A tyrosine on a loop, beside a helix rich in alanine, valine, leucine and isoleucine, marks the site we are considering on a transglutaminase-like domain-containing protein from Acetoanaerobium. Every structure and effect described here is computed rather than measured.

The target: MKNKLDKNLRGMLFLGLTLVMASSFTQKIYSLGVKEKTRESVAQALSIAGEKIGYRRINLDPRLVALTGEELKYVNLNIDIALKTIIKPEHTDREKLKVIYDYVVENLTYDYSTVNNSAYQALKQRRTMCAGYSQLFYLMSKRAGFDVSYVIGEAGNDLHIWNKIKLGEDNYYIDTTWASKDIAKRYEYFLIDANSLSKTHTWK

The starting design, a 75-residue minibinder: SREDAREAFELVRSAGEGYMAENPVAEESLAQLAESASRIDAIDLDNDDEDDYLEFMRQLKIYMETLKEEAFGNQ

A model of the two together, with the target as the first chain:
Amino acid sequence: MKNKLDKNLRGMLFLGLTLVMASSFTQKIYSLGVKEKTRESVAQALSIAGEKIGYRRINLDPRLVALTGEELKYVNLNIDIALKTIIKPEHTDREKLKVIYDYVVENLTYDYSTVNNSAYQALKQRRTMCAGYSQLFYLMSKRAGFDVSYVIGEAGNDLHIWNKIKLGEDNYYIDTTWASKDIAKRYEYFLIDANSLSKTHTWK
Amino acid sequence: SREDAREAFELVRSAGEGYMAENPVAEESLAQLAESASRIDAIDLDNDDEDDYLEFMRQLKIYMETLKEEAFGNQ
């Protein structure tokens, strides 16, 4: 009777220890599986969300890539000096835009190897891509009092960004990037209408 | 679209909260995710305000980038 009871008690204790260890091991495997599933859920959510919002297009938009306070101070100071130098009291609105356009085109060189392209990066390095060109033109034109905006679309089979200017009731388009890449034809991309631009550019 | 932006945030927020519940996350990243989500929640996308739309998109981008860095590391 005592030996049978001791056998049963040792069997129950062994079973209890085995169940505790199995429960701990199962909990650890379950926890690792849940962690991996949460990483997979993040990957899937980022992919779907990125397609919904056009993430590649958003990363091109300088309005969504904020300049720091110090970067903005540097840019604004340089823009104020430049505008004071290039704009004259007798300039018409078209002449003001032309000297701003010429400033951007003549002071920057297109360089597809540049990164973190912005008006700040463009002014510091003098070499940039479409985001730097379009942001510098935007900030200069806006500072000069123009109704300027960005346009994101495609040109030359690539994602591209350029500018739109509203003069009165009419919209005109500007591409300082393409102007800089082909100086002989620079004014083909200055204050042109949508029909003319659509021959080489697509946007909504 | 504005609806696409709302749906995108709902997807990444849900996945992000599930991740944060099961995984260690750096204090700085946790604060950034909470701040960005709070700013997004304060925006009414239906008010037809372009500045609100741009701020929504900016905070959504920050949220997504912070979550990607935490879950997969920076490249």

The binder lays its first and third helices against the target's Val42, Leu46, Ala49 and Ile53, and its Glu65 hydrogen-bonds to that tyrosine, Tyr55. Each variant is compared with the parent sequence, meaning the best design so far, and replacements carry forward only when the variant improves on it.

Can you estimate whether changing aspartate 4 to glutamate strengthens, weakens or preserves binding?

Prediction: Preserves it, by this estimate. Either acid lies against the target's Lys52 from the first helix. The binder's Ala8 now touches that lysine too, with no evident benefit.

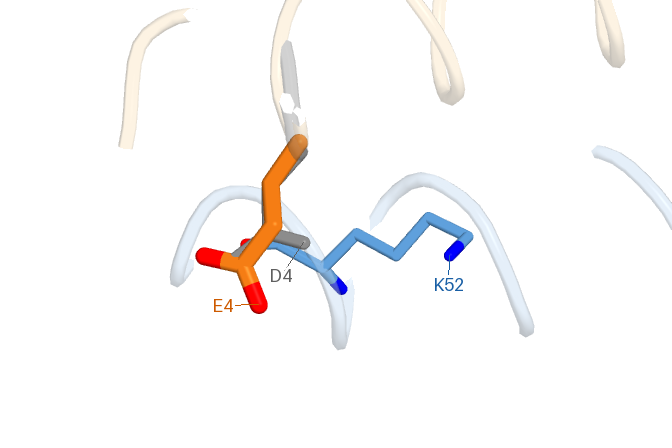
Aspartate 4 to glutamate beside the target's Lys52, with the old side chain gray, the new one orange and target residues blue. In every panel, a dashed line is a polar contact in that particular model; a bond that most other predictions lack is treated as absent in the text.

How would you classify binding after arginine 58 to isoleucine with alanine 71 to serine: increased, decreased or unchanged?

Prediction: Unchanged. On the third helix, isoleucine takes over arginine's contact with the target's Leu64. Serine loses the target's Val42 but keeps the hydrogen bond to Arg39, which comes from the binder's backbone.

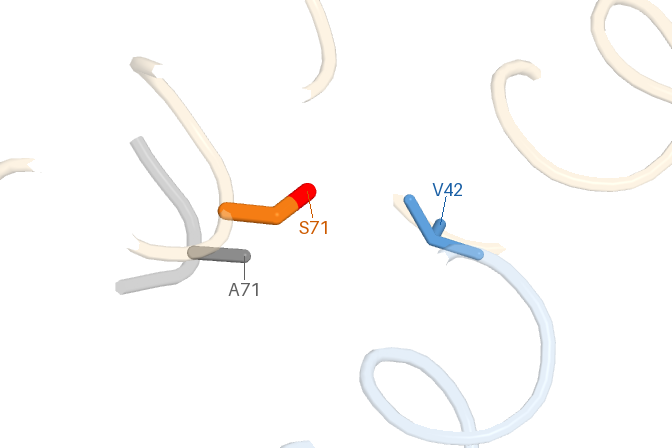
Alanine 71 to serine, with the target's Val42.

What does aspartate 4 to alanine, with leucine 60 to tyrosine, do to binding?

Prediction: Nothing notable; it holds steady. Alanine still meets the target's Lys52, and tyrosine rests on Ile53 as leucine does. Apparently the charge at position 4 is dispensable and position 60 has room for a ring.

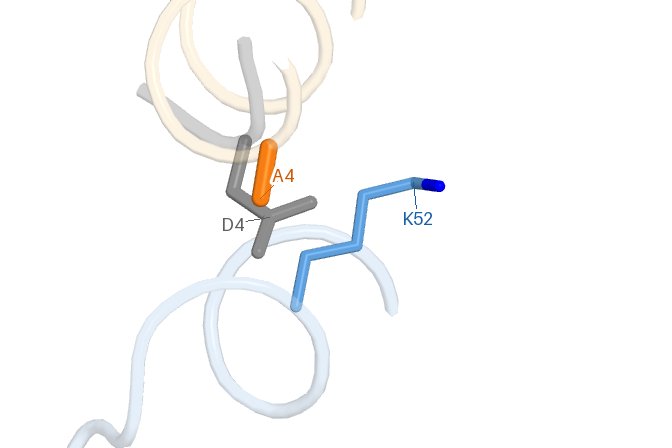
Aspartate 4 to alanine, with the target's Lys52.

What's the verdict on alanine 8 to glycine with leucine 67 to asparagine?

Prediction: Unfavourable, with far weaker binding. In the parent sequence, Ala8 sits against the target's Ala49, and Leu67 against its Val42. The variant cannot be placed reliably, so its contacts are unknown. Glycine tends to loosen helices and asparagine is a polar partner for valine, so either could be responsible.

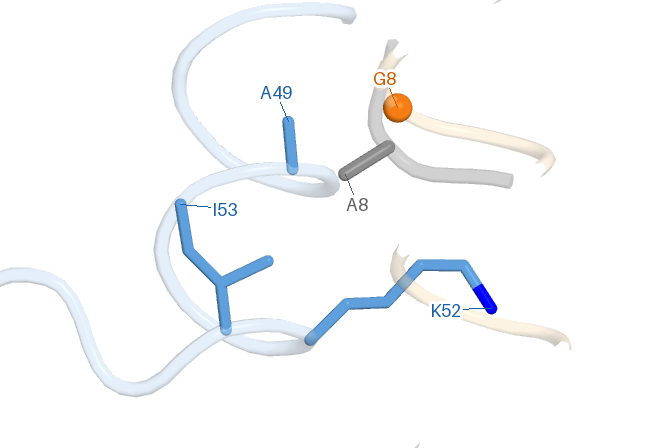
Alanine 8 to glycine, laid onto the parent's pose, with the target's Ala49, Lys52 and Ile53.

Would you expect asparagine 23 to methionine to strengthen, weaken or preserve binding?

Prediction: Preserve it. This loop residue stays against the target's Lys35 but gives up its hydrogen bond to Thr38. That bond seems expendable, although a new one from the binder's Arg58 to the backbone of the target's Arg63 may compensate.

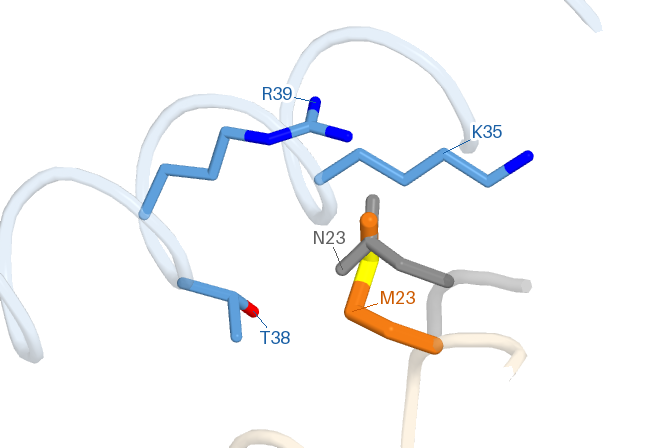
Asparagine 23 to methionine, with the target's Lys35, Thr38 and Arg39.

Is binding increased, decreased or unchanged by lysine 61 to glutamate with glutamate 65 to aspartate?

Prediction: Increased, and this becomes the parent sequence. Position 61 leaves the target's Ile58 and Asn59 for Tyr55, while the shorter Asp65 keeps the hydrogen bond to that tyrosine and also presses against it. The binder's Met64 and Lys68 pick up the target's Ile58, and Lys68 reaches its Asp61. The third helix seems better seated along this loop, though we cannot divide the credit between the replacements.

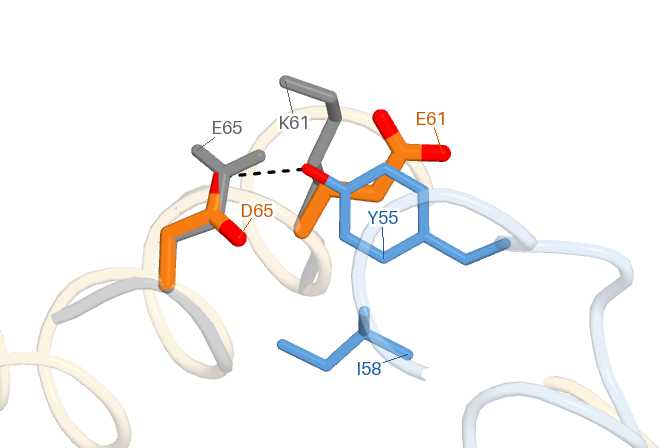
Lysine 61 to glutamate and glutamate 65 to aspartate, with the target's Tyr55 and Ile58 and the old binder laid onto the new pose.

What happens to binding with glutamine 32 to leucine and glutamate 61 to lysine?

Prediction: It weakens. Position 32, on the second helix, has no lasting contact in either form. The restored lysine abandons the target's Tyr55 for Ile58, Asn59 and Val65, while the binder's Met64 and Lys68 lose Ile58. This partial reversal suggests that Glu61 matters, without clearing the leucine.

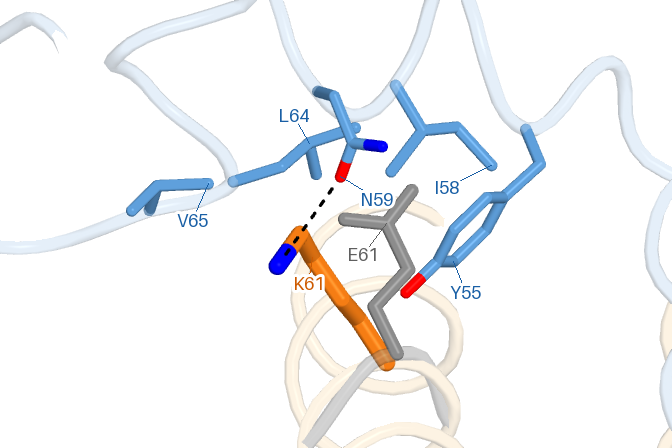
Glutamate 61 to lysine, overlaid in the new pose, with the target's Tyr55, Ile58, Asn59, Leu64 and Val65.

How do you judge tyrosine 19 to leucine with glutamate 61 to arginine?

Prediction: Unfavourable, with weaker binding. The binder shifts. On its first helix, Leu19 keeps the target's Thr38 and gains Val34, but misses Arg39 and Val42, which tyrosine covers. Arginine retains the target's Tyr55 and extends to the residues lysine reaches. A long, positive side chain may suit position 61 poorly, though the lost ring could also contribute.

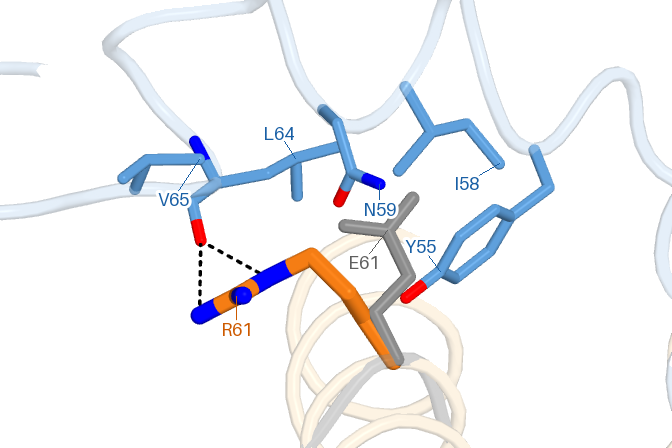
Glutamate 61 to arginine, overlaid in the new pose, with the target's Tyr55, Ile58, Asn59, Leu64 and Val65.

What is your best estimate for leucine 11 to isoleucine with methionine 64 to glutamate: stronger, weaker or preserved binding?

Prediction: Far weaker, by this estimate. Met64 nestles among the target's Leu46, Ala49, Tyr55 and Ile58; glutamate keeps only Leu46, and the binder moves. Position 11 trades the target's Ile48 for Lys52. Putting a charge in an oily hollow is a likely cost, but isoleucine, branched close to the backbone, may add its own.

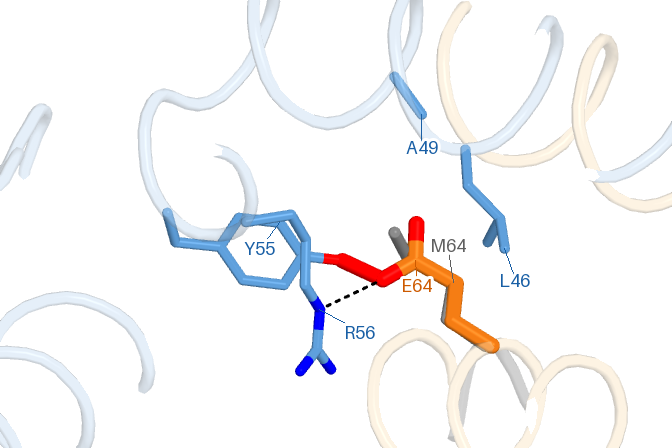
Methionine 64 to glutamate, overlaid in the new pose, with the target's Leu46, Ala49, Tyr55 and Arg56.

Does glycine 16 to leucine leave binding increased, decreased or unchanged?

Prediction: Unchanged. This first-helix glycine only grazes the target's Val42, and leucine finds no consistent partner. Added hydrophobic bulk presumably offers little unless it reaches the target.

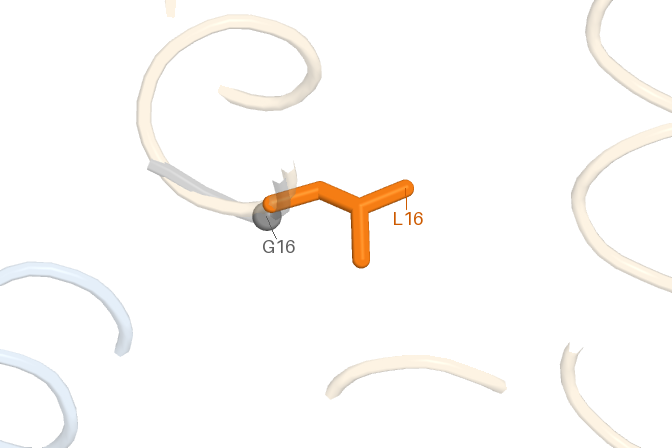
Glycine 16 to leucine, with no target residue near enough to draw.

What does methionine 64 to tryptophan, with lysine 68 to phenylalanine, do to binding?

Prediction: It weakens binding greatly. In the parent sequence, Met64 fills its hollow while Lys68 stretches across the target's Leu46, Ile58 and Leu64 to a salt bridge with Asp61. No trustworthy arrangement emerges for the variant. Tryptophan may be too bulky, and phenylalanine cannot pair with an acid, but these explanations remain inferences.

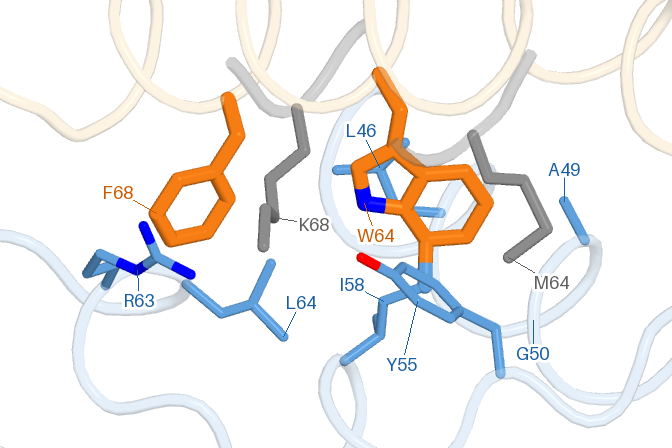
Methionine 64 to tryptophan and lysine 68 to phenylalanine, with target residues including Leu46, Ala49, Tyr55, Ile58 and Leu64.

What's the verdict on glycine 18 to alanine?

Prediction: Neutral; binding is unchanged. Both residues merely brush the target's Thr38. Alanine generally favours a helix more than glycine does, but no advantage shows here.

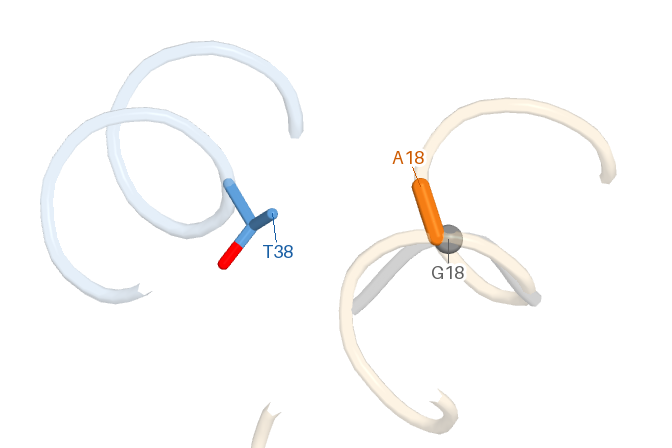
Glycine 18 to alanine, with the target's Thr38.

Do you expect glutamate 61 to tyrosine with phenylalanine 72 to histidine to strengthen, weaken or preserve binding?

Prediction: Weaken it sharply. Tyrosine keeps the target's Tyr55 and adds its Ile53 and Leu72. The binder's Phe72 lies against the target's Arg39, Ala43, Arg63 and Leu64, whereas histidine hardly reaches the surface. The salt bridge from Lys68 to the target's Asp61 also disappears. The smaller, more polar ring plausibly fills its site less well, though the tyrosine may share the blame.

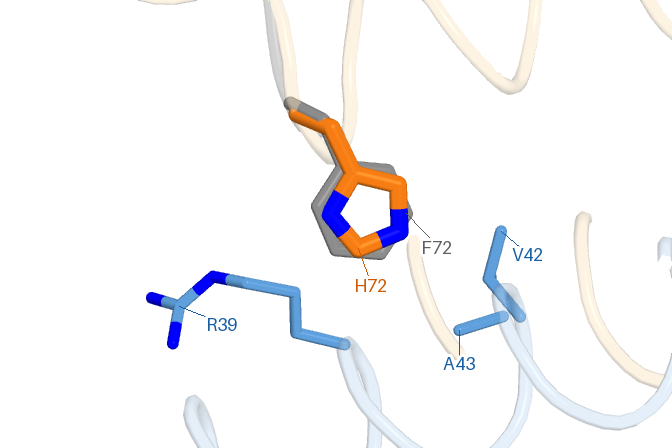
Phenylalanine 72 to histidine, overlaid in the new pose, with the target's Arg39, Val42 and Ala43.

How would you classify binding after arginine 58 to lysine: increased, decreased or unchanged?

Prediction: Increased, and this becomes the parent sequence. Neither residue holds a steady contact here, so local contacts do not explain the gain. Elsewhere, the binder's Lys68 hydrogen-bonds to the backbone of the target's Arg57, despite approaching its positive charge, and the binder's Gln75 bonds backbone to backbone with the target's Tyr150. The effect may be indirect.

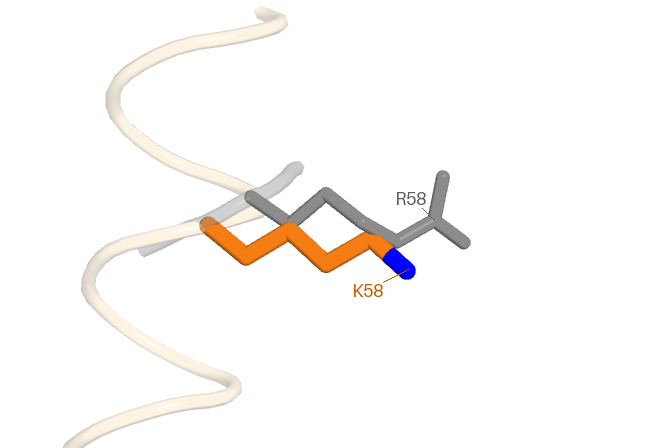
Arginine 58 to lysine, with no target residue near enough to draw.

What happens to binding with leucine 11 to methionine and glycine 73 to aspartate?

Prediction: It weakens. Methionine keeps the target's Ile48 and Lys52 and adds Ala45. In the loop after the third helix, aspartate turns a glancing contact with the target's Arg63 into a salt bridge. These gains do not account for the result; perhaps the loss of Lys68's hydrogen bond to the target's Arg57, or of glycine's flexibility, outweighs them.

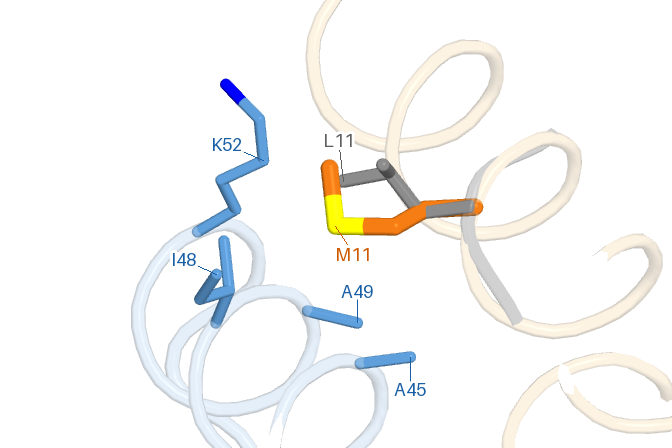
Leucine 11 to methionine, with the target's Ala45, Ile48, Ala49 and Lys52.

How do you judge leucine 11 to isoleucine with lysine 68 to tyrosine?

Prediction: Unfavourable, with much weaker binding. Isoleucine again loses the target's Ile48. Tyrosine keeps the target's Leu46 and Ile58, but loses Leu64 and Arg57 and offers Asp61 a hydrogen bond in place of a salt bridge. The missing charge is a reasonable suspect, as is the shape of isoleucine.

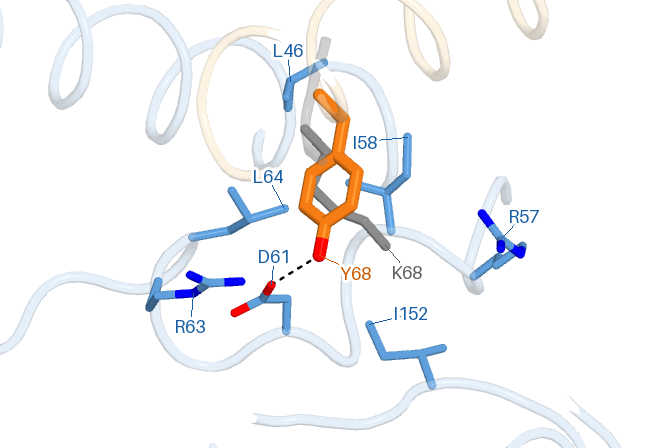
Lysine 68 to tyrosine, with target residues including Leu46, Arg57, Ile58, Asp61 and Leu64.

Can you estimate whether lysine 68 to isoleucine with alanine 71 to phenylalanine strengthens, weakens or preserves binding?

Prediction: Weakens it greatly, by this estimate. Isoleucine retains the target's Ile58 and Leu64 but loses Leu46, Arg57 and Asp61. Phenylalanine engages the target's Val42 and, through its backbone, Arg39, both of which alanine only skims, while the binder's Glu22 loses Val34 and Thr38. Hydrophobic contact alone seems a poor substitute for lysine, though the added ring may also unsettle the fit.

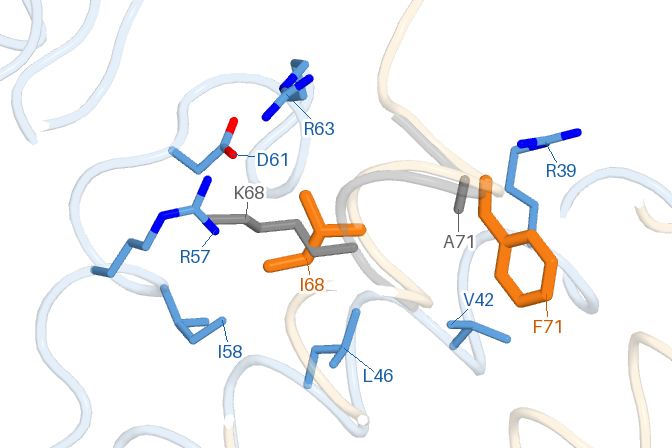
Lysine 68 to isoleucine and alanine 71 to phenylalanine, with target residues including Arg39, Val42, Leu46, Ile58 and Asp61.

The best design combines arginine 58 to lysine, lysine 61 to glutamate and glutamate 65 to aspartate. It is predicted to bind far better than the starting design, and its interface is modelled with confidence.

Its sequence: SREDAREAFELVRSAGEGYMAENPVAEESLAQLAESASRIDAIDLDNDDEDDYLEFMKQLEIYMDTLKEEAFGNQ

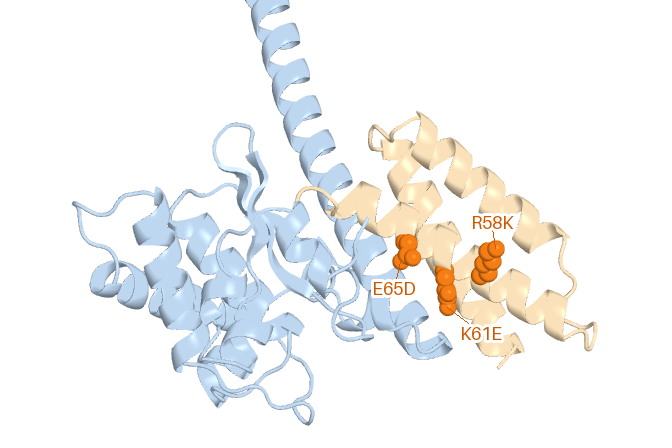
The whole final complex, target pale blue and binder pale orange, with side chains that differ from the start as orange spheres.

So what does this target want from a binder? The predictions favour nonpolar cover for its helix, supplied by the binder's Ala8, Leu11, Val12, Ala15, Tyr19 and Leu67. They favour a flexible, uncharged Met64 in the hollow beside the target's Leu46, a hydrophobic ring at position 72, and Lys68, whose carbon chain crosses nonpolar residues before its charge meets the target's Asp61. Around the target's Tyr55 they prefer the binder's Glu61 and Asp65 together, and at position 58 they prefer lysine to arginine, for reasons that remain unclear.

The predictions tolerate the replacements at binder positions 4, 16, 18, 23 and 60. They caution against a positive charge at 61, an acid or a large ring at 64, an uncharged residue at 68, and glycine at 8 combined with a polar residue at 67. Variants replacing Leu11, Tyr19, Phe72 or Gly73 also fare worse. Each of these cautions comes from paired replacements, so the blame on any single position is an inference.